The target is a thioredoxin-like fold domain-containing protein from Vairimorpha.

Target sequence: MFTRKSDCTTFDKVKSYVEKLNEDVLLIFGSTKCPPCRELSRFLDNYNTEKEFVIIDLKKPDFKDMDICREKYGLTAFPTYIVVDKDMNKKIMEIGYKGEEYFEKFINTHFK

Starting minibinder sequence: SLEEELLEYIEDFAFSLLGRSDEFTEEHMEEFREFLKEEDEEIFKLFDKLYKRNKEGLLKFMQEIFEEYKNQ

Modelled complex:
Amino acid sequence: MFTRKSDCTTFDKVKSYVEKLNEDVLLIFGSTKCPPCRELSRFLDNYNTEKEFVIIDLKKPDFKDMDICREKYGLTAFPTYIVVDKDMNKKIMEIGYKGEEYFEKFINTHFK
Amino acid sequence: SLEEELLEYIEDFAFSLLGRSDEFTEEHMEEFREFLKEEDEEIFKLFDKLYKRNKEGLLKFMQEIFEEYKNQ
């Protein structure tokens, strides 16, 4: 069962939350005005898995620090998935939503 | 404003397209038009008015935004 958090409005709030979890988390950067982001969101709304991991949704306009993160992590498109450690260091980055099977393979590779 | 909100839709669509295409085509503008129709009727009406008035000019404008992101 995975946790999905969508209420972090700033990067500092993301850092604080991830620090308290003390584990790798999946950041998903996007926008409410992005069609593939909408497709991903619909998939995740119905996704069931026994794996335990955390997704933090960071979507414009509610997430206010997109420019900071774009520079810090090198975002070149929406959506972008980034696995970060407890110190917010990027471990891996995937650009673009490539469908449900690809997403599940990505999760199975990087989360237990 | 509605115009500012429409621009945000265009910008975020263009940025999302960079993940799957090297160019912004007329077919992508049609995809965007259908997306707006389903997502936001008020913004769609504004876009559709511009679309019917000057489709070629609108396409060129959206292509310019896409190229700005591509070349950043």

All structures and binding outcomes here are computed predictions, not measurements.

Introducing p.Tyr9Leu into the binder is predicted to lower binding to the target. Tyr9, in helix 1, lies against target Lys33, and with leucine the binder can no longer be placed reliably. A broad aromatic ring may support the lysine's long carbon chain better than a smaller, branched side chain does. The starting design remains the parent sequence, on which the next candidate is built.

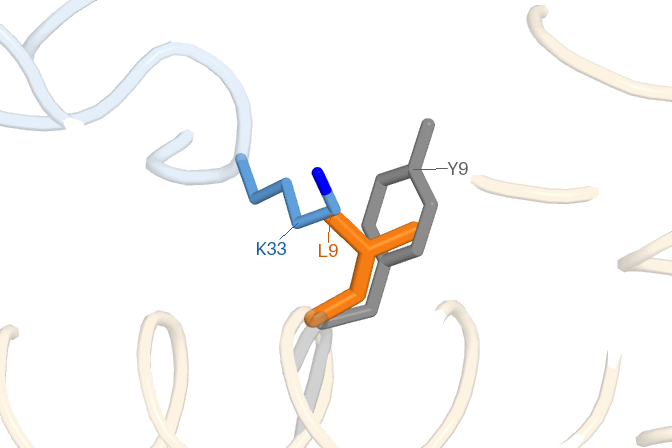
The p.Tyr9Leu variant is laid onto the earlier pose beside target Lys33, with the old side chain gray, the new one orange and the target blue. The close-ups each come from a single predicted structure, whose polar contacts are dashed; the description keeps to bonds found in a majority of the models.

Together, p.Glu5Met and p.Glu8Gln are a predicted loss for binding. In binder helix 1, Glu8 rests against target Lys33 and forms a salt bridge with it, while Glu5 only grazes it. The candidate has no dependable docking position. Removing negative charge near the lysine is a plausible cause, though neither substitution can be blamed alone. Both are dropped.

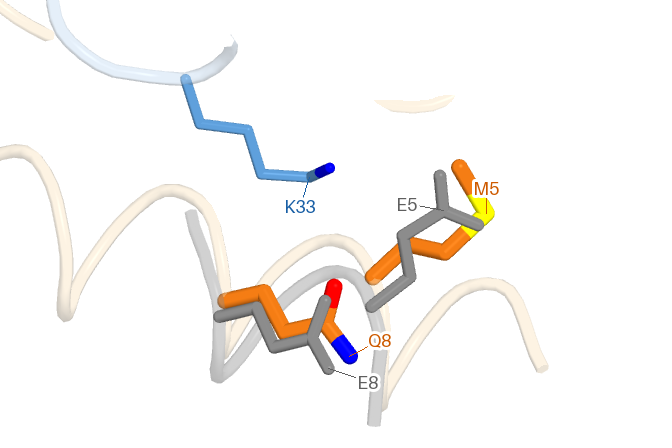
The substitutions p.Glu5Met and p.Glu8Gln are shown with target Lys33.

The p.Arg53Lys variant is expected to bind about as well as the parent sequence. This helix 3 position keeps its positive charge, and neither side chain holds a contact with the target. Arginine stays.

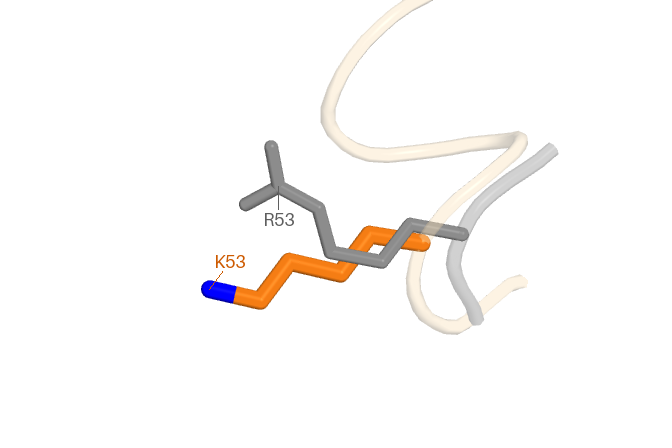
The p.Arg53Lys site has no target residue near enough to draw.

At a quick look, p.Glu64Lys seems binding-neutral in the prediction. It reverses a charge in helix 4, but neither residue steadily engages the target, which probably explains the indifference. The parent sequence is unchanged.

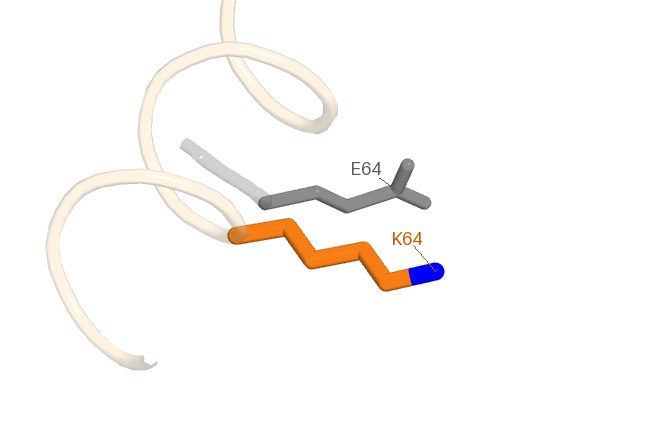
The p.Glu64Lys site is shown with no target residue in range.

If the binder is given p.Glu39Asp, it is predicted to bind far better. Both residues form a salt bridge from helix 2 to target Arg38, so the contacts alone do not explain so large a gain. Aspartate is one methylene shorter and may hold its charge in place with less flexibility to lose. Asp39 enters the parent sequence.

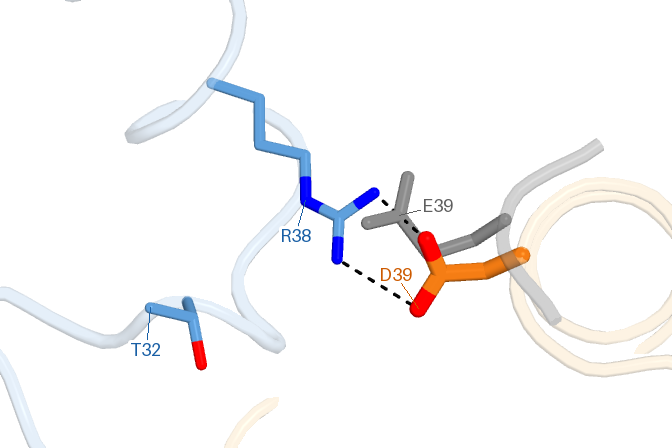
The substitution p.Glu39Asp is shown with target Thr32 and Arg38.

Introducing p.Ser16Phe with p.Phe35Trp is predicted to lower binding sharply. Binder Ser16, in helix 1, nestles against target Cys34, Pro36 and Phe78, while binder Phe35, in helix 2, meets target Lys33, Pro35 and Arg38. With both enlarged, no convincing bound arrangement emerges. Crowding where the small serine sat is a reasonable guess, but the tryptophan could also be responsible. Neither is kept.

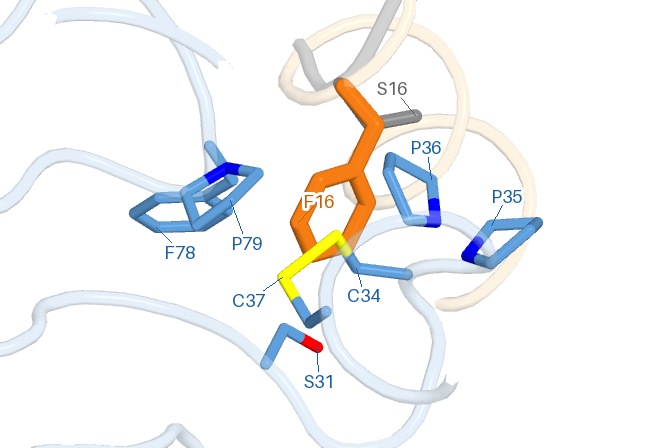
The variant is laid onto the earlier pose to show p.Ser16Phe among target residues including Cys34, Pro35, Pro36 and Phe78.

The substitution p.Glu23Lys is computed to be roughly binding-neutral. This binder loop position has no lasting target contact with either charge, and the parent sequence keeps its glutamate.

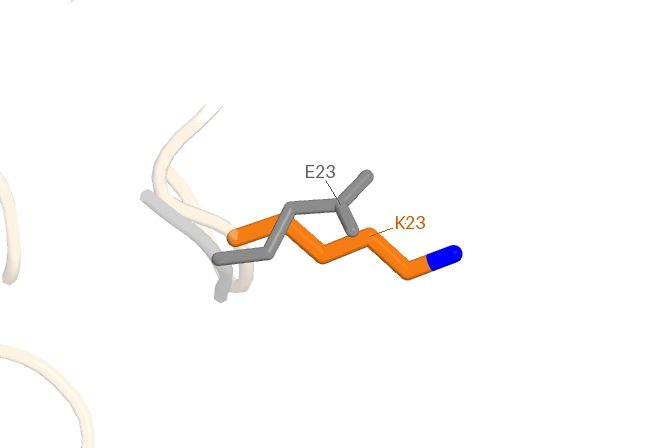
The p.Glu23Lys site has no target residue close enough to show.

The p.Gly19Ala variant should, by prediction, bind more tightly than the parent sequence. Gly19, in binder helix 1, brushes target Ala77 and Ile95; alanine keeps those light contacts and also just reaches target Gly96. Its methyl group may fill a small gap, and alanine generally stabilizes a helix better than glycine does. Ala19 is carried forward.

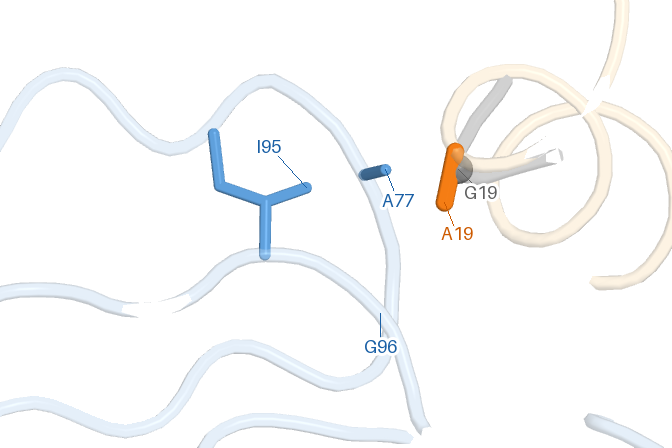
The substitution p.Gly19Ala is shown with target Ala77, Ile95 and Gly96.

On a first reading, p.Phe15Leu seems to hurt predicted binding badly. Phe15, in binder helix 1, lies against target Arg70, Thr76, Ala77 and Phe78. Leucine keeps the backbone hydrogen bond to Phe78 and the packing against it, but loses the rest. Binder Ser16 also loses its contact with target Phe78. The aromatic ring thus appears both to span this patch and to help seat its neighbor. Phe15 stays.

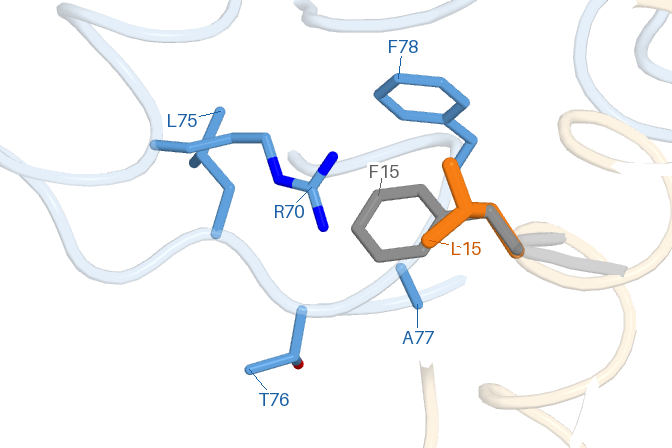
The substitution p.Phe15Leu is shown with target Arg70, Leu75, Thr76, Ala77 and Phe78.

If the binder is given p.Ala19Arg, it is expected to bind far worse. Alanine lightly touches target Ala77, Ile95 and Gly96, whereas the arginine candidate finds no reliable placement. Taken with the glycine result, this suggests a site that welcomes a methyl group but not a long, charged side chain. Ala19 is retained.

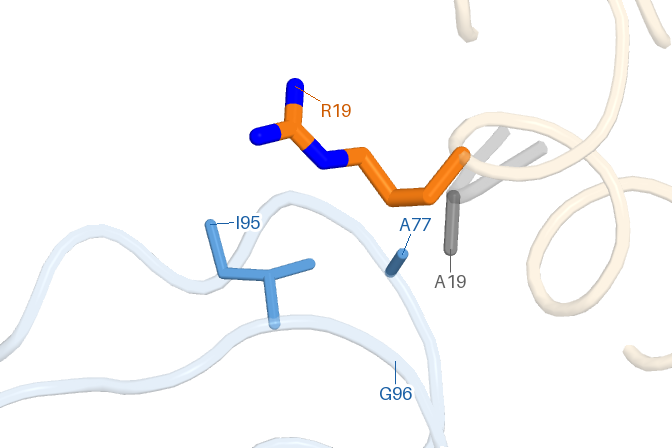
The substitution p.Ala19Arg is shown with target Ala77, Ile95 and Gly96.

Introducing p.Phe35Asp with p.Asn71Lys is predicted to raise binding. At binder position 35, the ring lying across target Lys33, Pro35 and Arg38 gives way to an aspartate that still touches Pro35 and forms a salt bridge with Arg38. Binder Asp39 now also rests against that arginine. Binder position 71, in helix 4, has no steady target contact before or after. The acidic pair around the arginine is an appealing explanation, although this candidate alone cannot separate the substitutions. Both join the parent sequence.

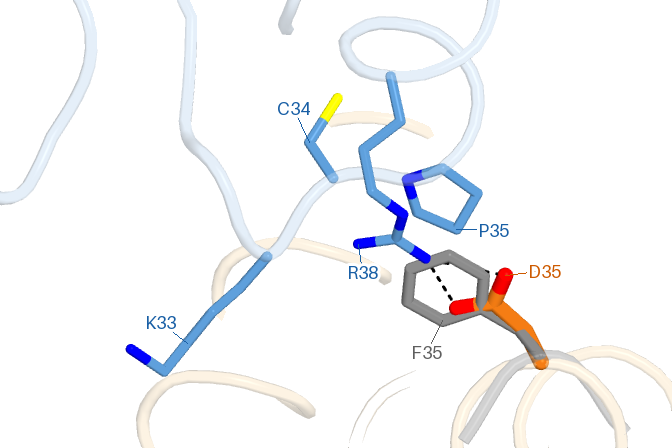
The substitution p.Phe35Asp is shown with target Lys33, Cys34, Pro35 and Arg38.

The reversion p.Asp35Phe is a predicted loss for binding. Phenylalanine meets target Lys33 and Pro35, and binder Glu5 gains contact with Lys33, but target Arg38 loses its salt bridge to position 35 and its packing against binder Asp39. Because binder Lys71 is still present, this comparison isolates the benefit of Asp35. Charge pairing seems to be worth more here than aromatic surface, and the aspartate stays.

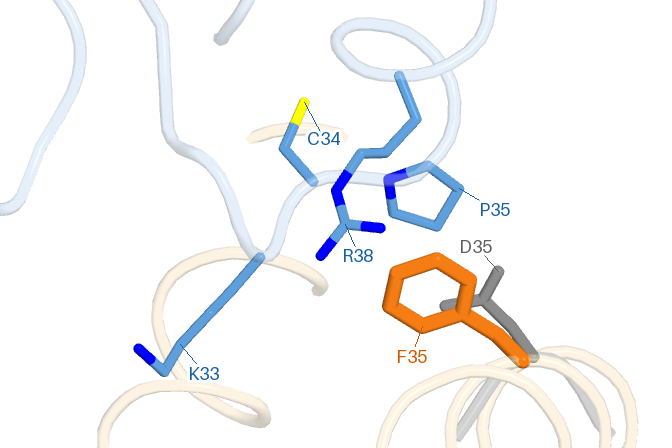
The substitution p.Asp35Phe is shown with target Lys33, Cys34, Pro35 and Arg38.

The variant with p.Phe24Ser and p.Asp35Phe is expected to bind much less tightly than the parent sequence. Binder Phe35 touches target Lys33, Pro35 and Arg38 but cannot form the salt bridge. Packing is also lost between binder Asp39 and target Arg38, and between binder Ser16 and target Phe78. Loop position 24 has no steady target contact in either form, yet the loss exceeds that from p.Asp35Phe alone, so Phe24 may support the binder's own fold. The candidate is set aside.

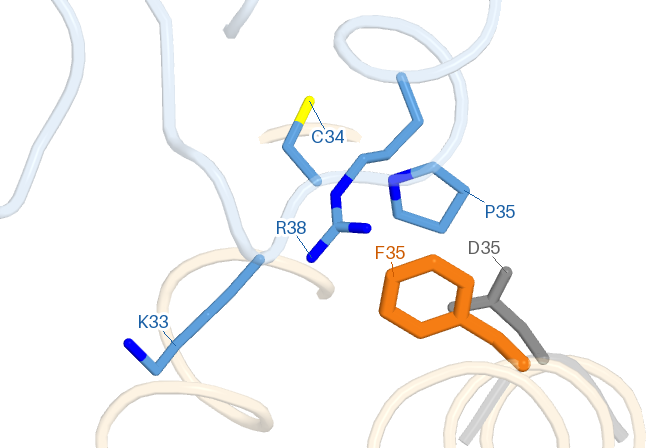
This candidate's p.Asp35Phe is shown beside target Lys33, Cys34, Pro35 and Arg38.

At a glance, p.Asp22Pro seems neutral for modelled binding. Proline restricts the backbone, but this binder loop appears to tolerate it, and neither residue stays in touch with the target. Asp22 remains.

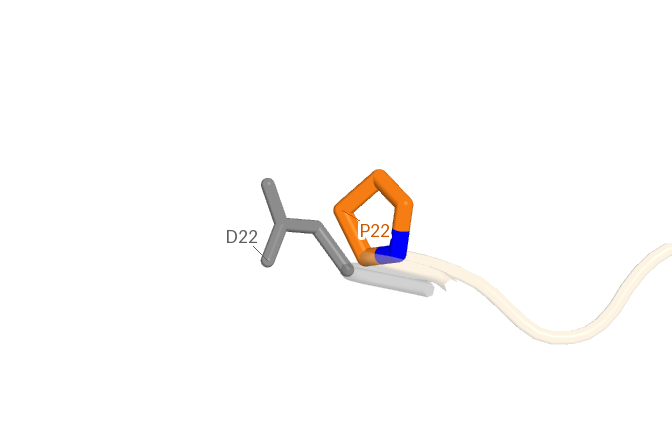
The p.Asp22Pro site has no target residue within drawing distance.

If the binder is given p.Asp35Phe and p.Glu41Pro, it is predicted to bind worse. Position 35 trades its salt bridge for nonpolar contact along target Lys33, Pro35 and Arg38, and binder Asp39 no longer rests against Arg38. Position 41, in binder helix 3, holds no target contact either way, so the loss of Asp35 may be explanation enough. Neither substitution is adopted.

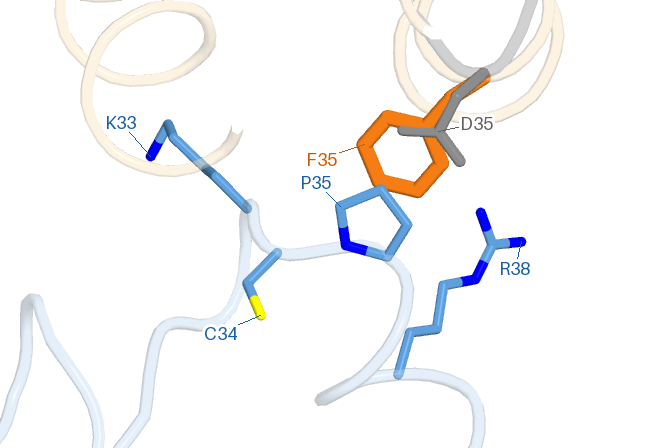
The p.Asp35Phe part of this pair is shown with target Lys33, Cys34, Pro35 and Arg38.

Introducing p.Asp35Phe with p.Phe61Lys is predicted to lower binding. Target Arg38 again loses its salt bridge to binder position 35 and its packing with binder Asp39, while binder Glu5 gains contact with target Lys33. Neither residue at position 61, in binder helix 4, steadily meets the target. The outcome resembles that of p.Asp35Phe alone, leaving any effect of Lys61 unclear, and the parent sequence stands.

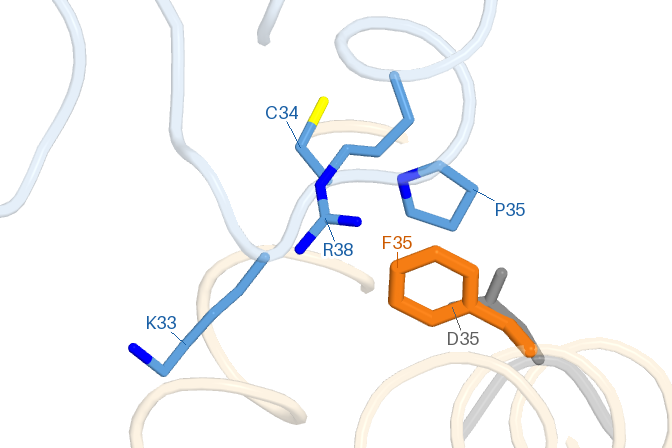
Target Lys33, Cys34, Pro35 and Arg38 are drawn around this candidate's p.Asp35Phe.

The best design overall carries p.Gly19Ala, p.Phe35Asp, p.Glu39Asp and p.Asn71Lys. It is predicted to bind far better than the starting design, and its interface is modelled with confidence.

Final sequence: SLEEELLEYIEDFAFSLLARSDEFTEEHMEEFREDLKEDDEEIFKLFDKLYKRNKEGLLKFMQEIFEEYKKQ

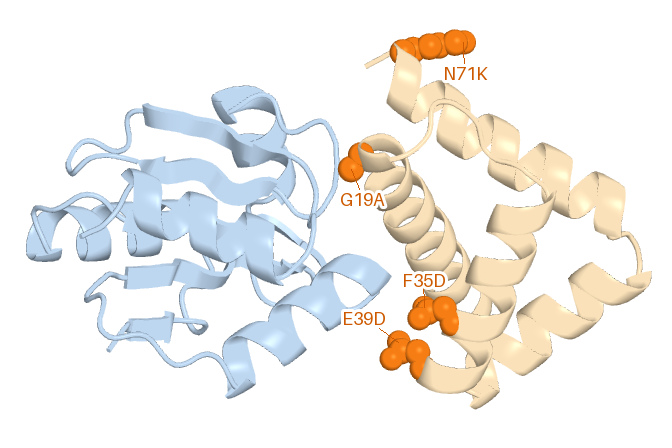
The whole final complex shows the target in pale blue and the binder in pale orange, with side chains that differ from the start as orange spheres.

Against this target, the predictions favor an interface carried by binder helices 1 and 2. In helix 1, acidic Glu5 and Glu8 and aromatic Tyr9 gather around target Lys33. Binder Phe15 supplies a ring for target Arg70 and Thr76 through Phe78, small Ser16 fits against target Cys34, Pro36 and Phe78, and alanine suits binder position 19 better than glycine or arginine. Binder Asp12 hydrogen-bonds to target Ser31 and pairs with target Lys60, and binder Phe13 covers target Pro35, though neither binder position is varied here. In helix 2, the predictions favor short acidic side chains at 35 and 39, both paired with target Arg38.

They disfavor leucine at binder position 9 or 15, arginine at 19 and phenylalanine in place of Asp35, as well as neutralizing 5 and 8 together or enlarging 16 and 35 together. Substitutions away from the interface make little predicted difference when tried alone, but a hydrophobic residue such as binder Phe24 may be worth preserving even without a steady target contact.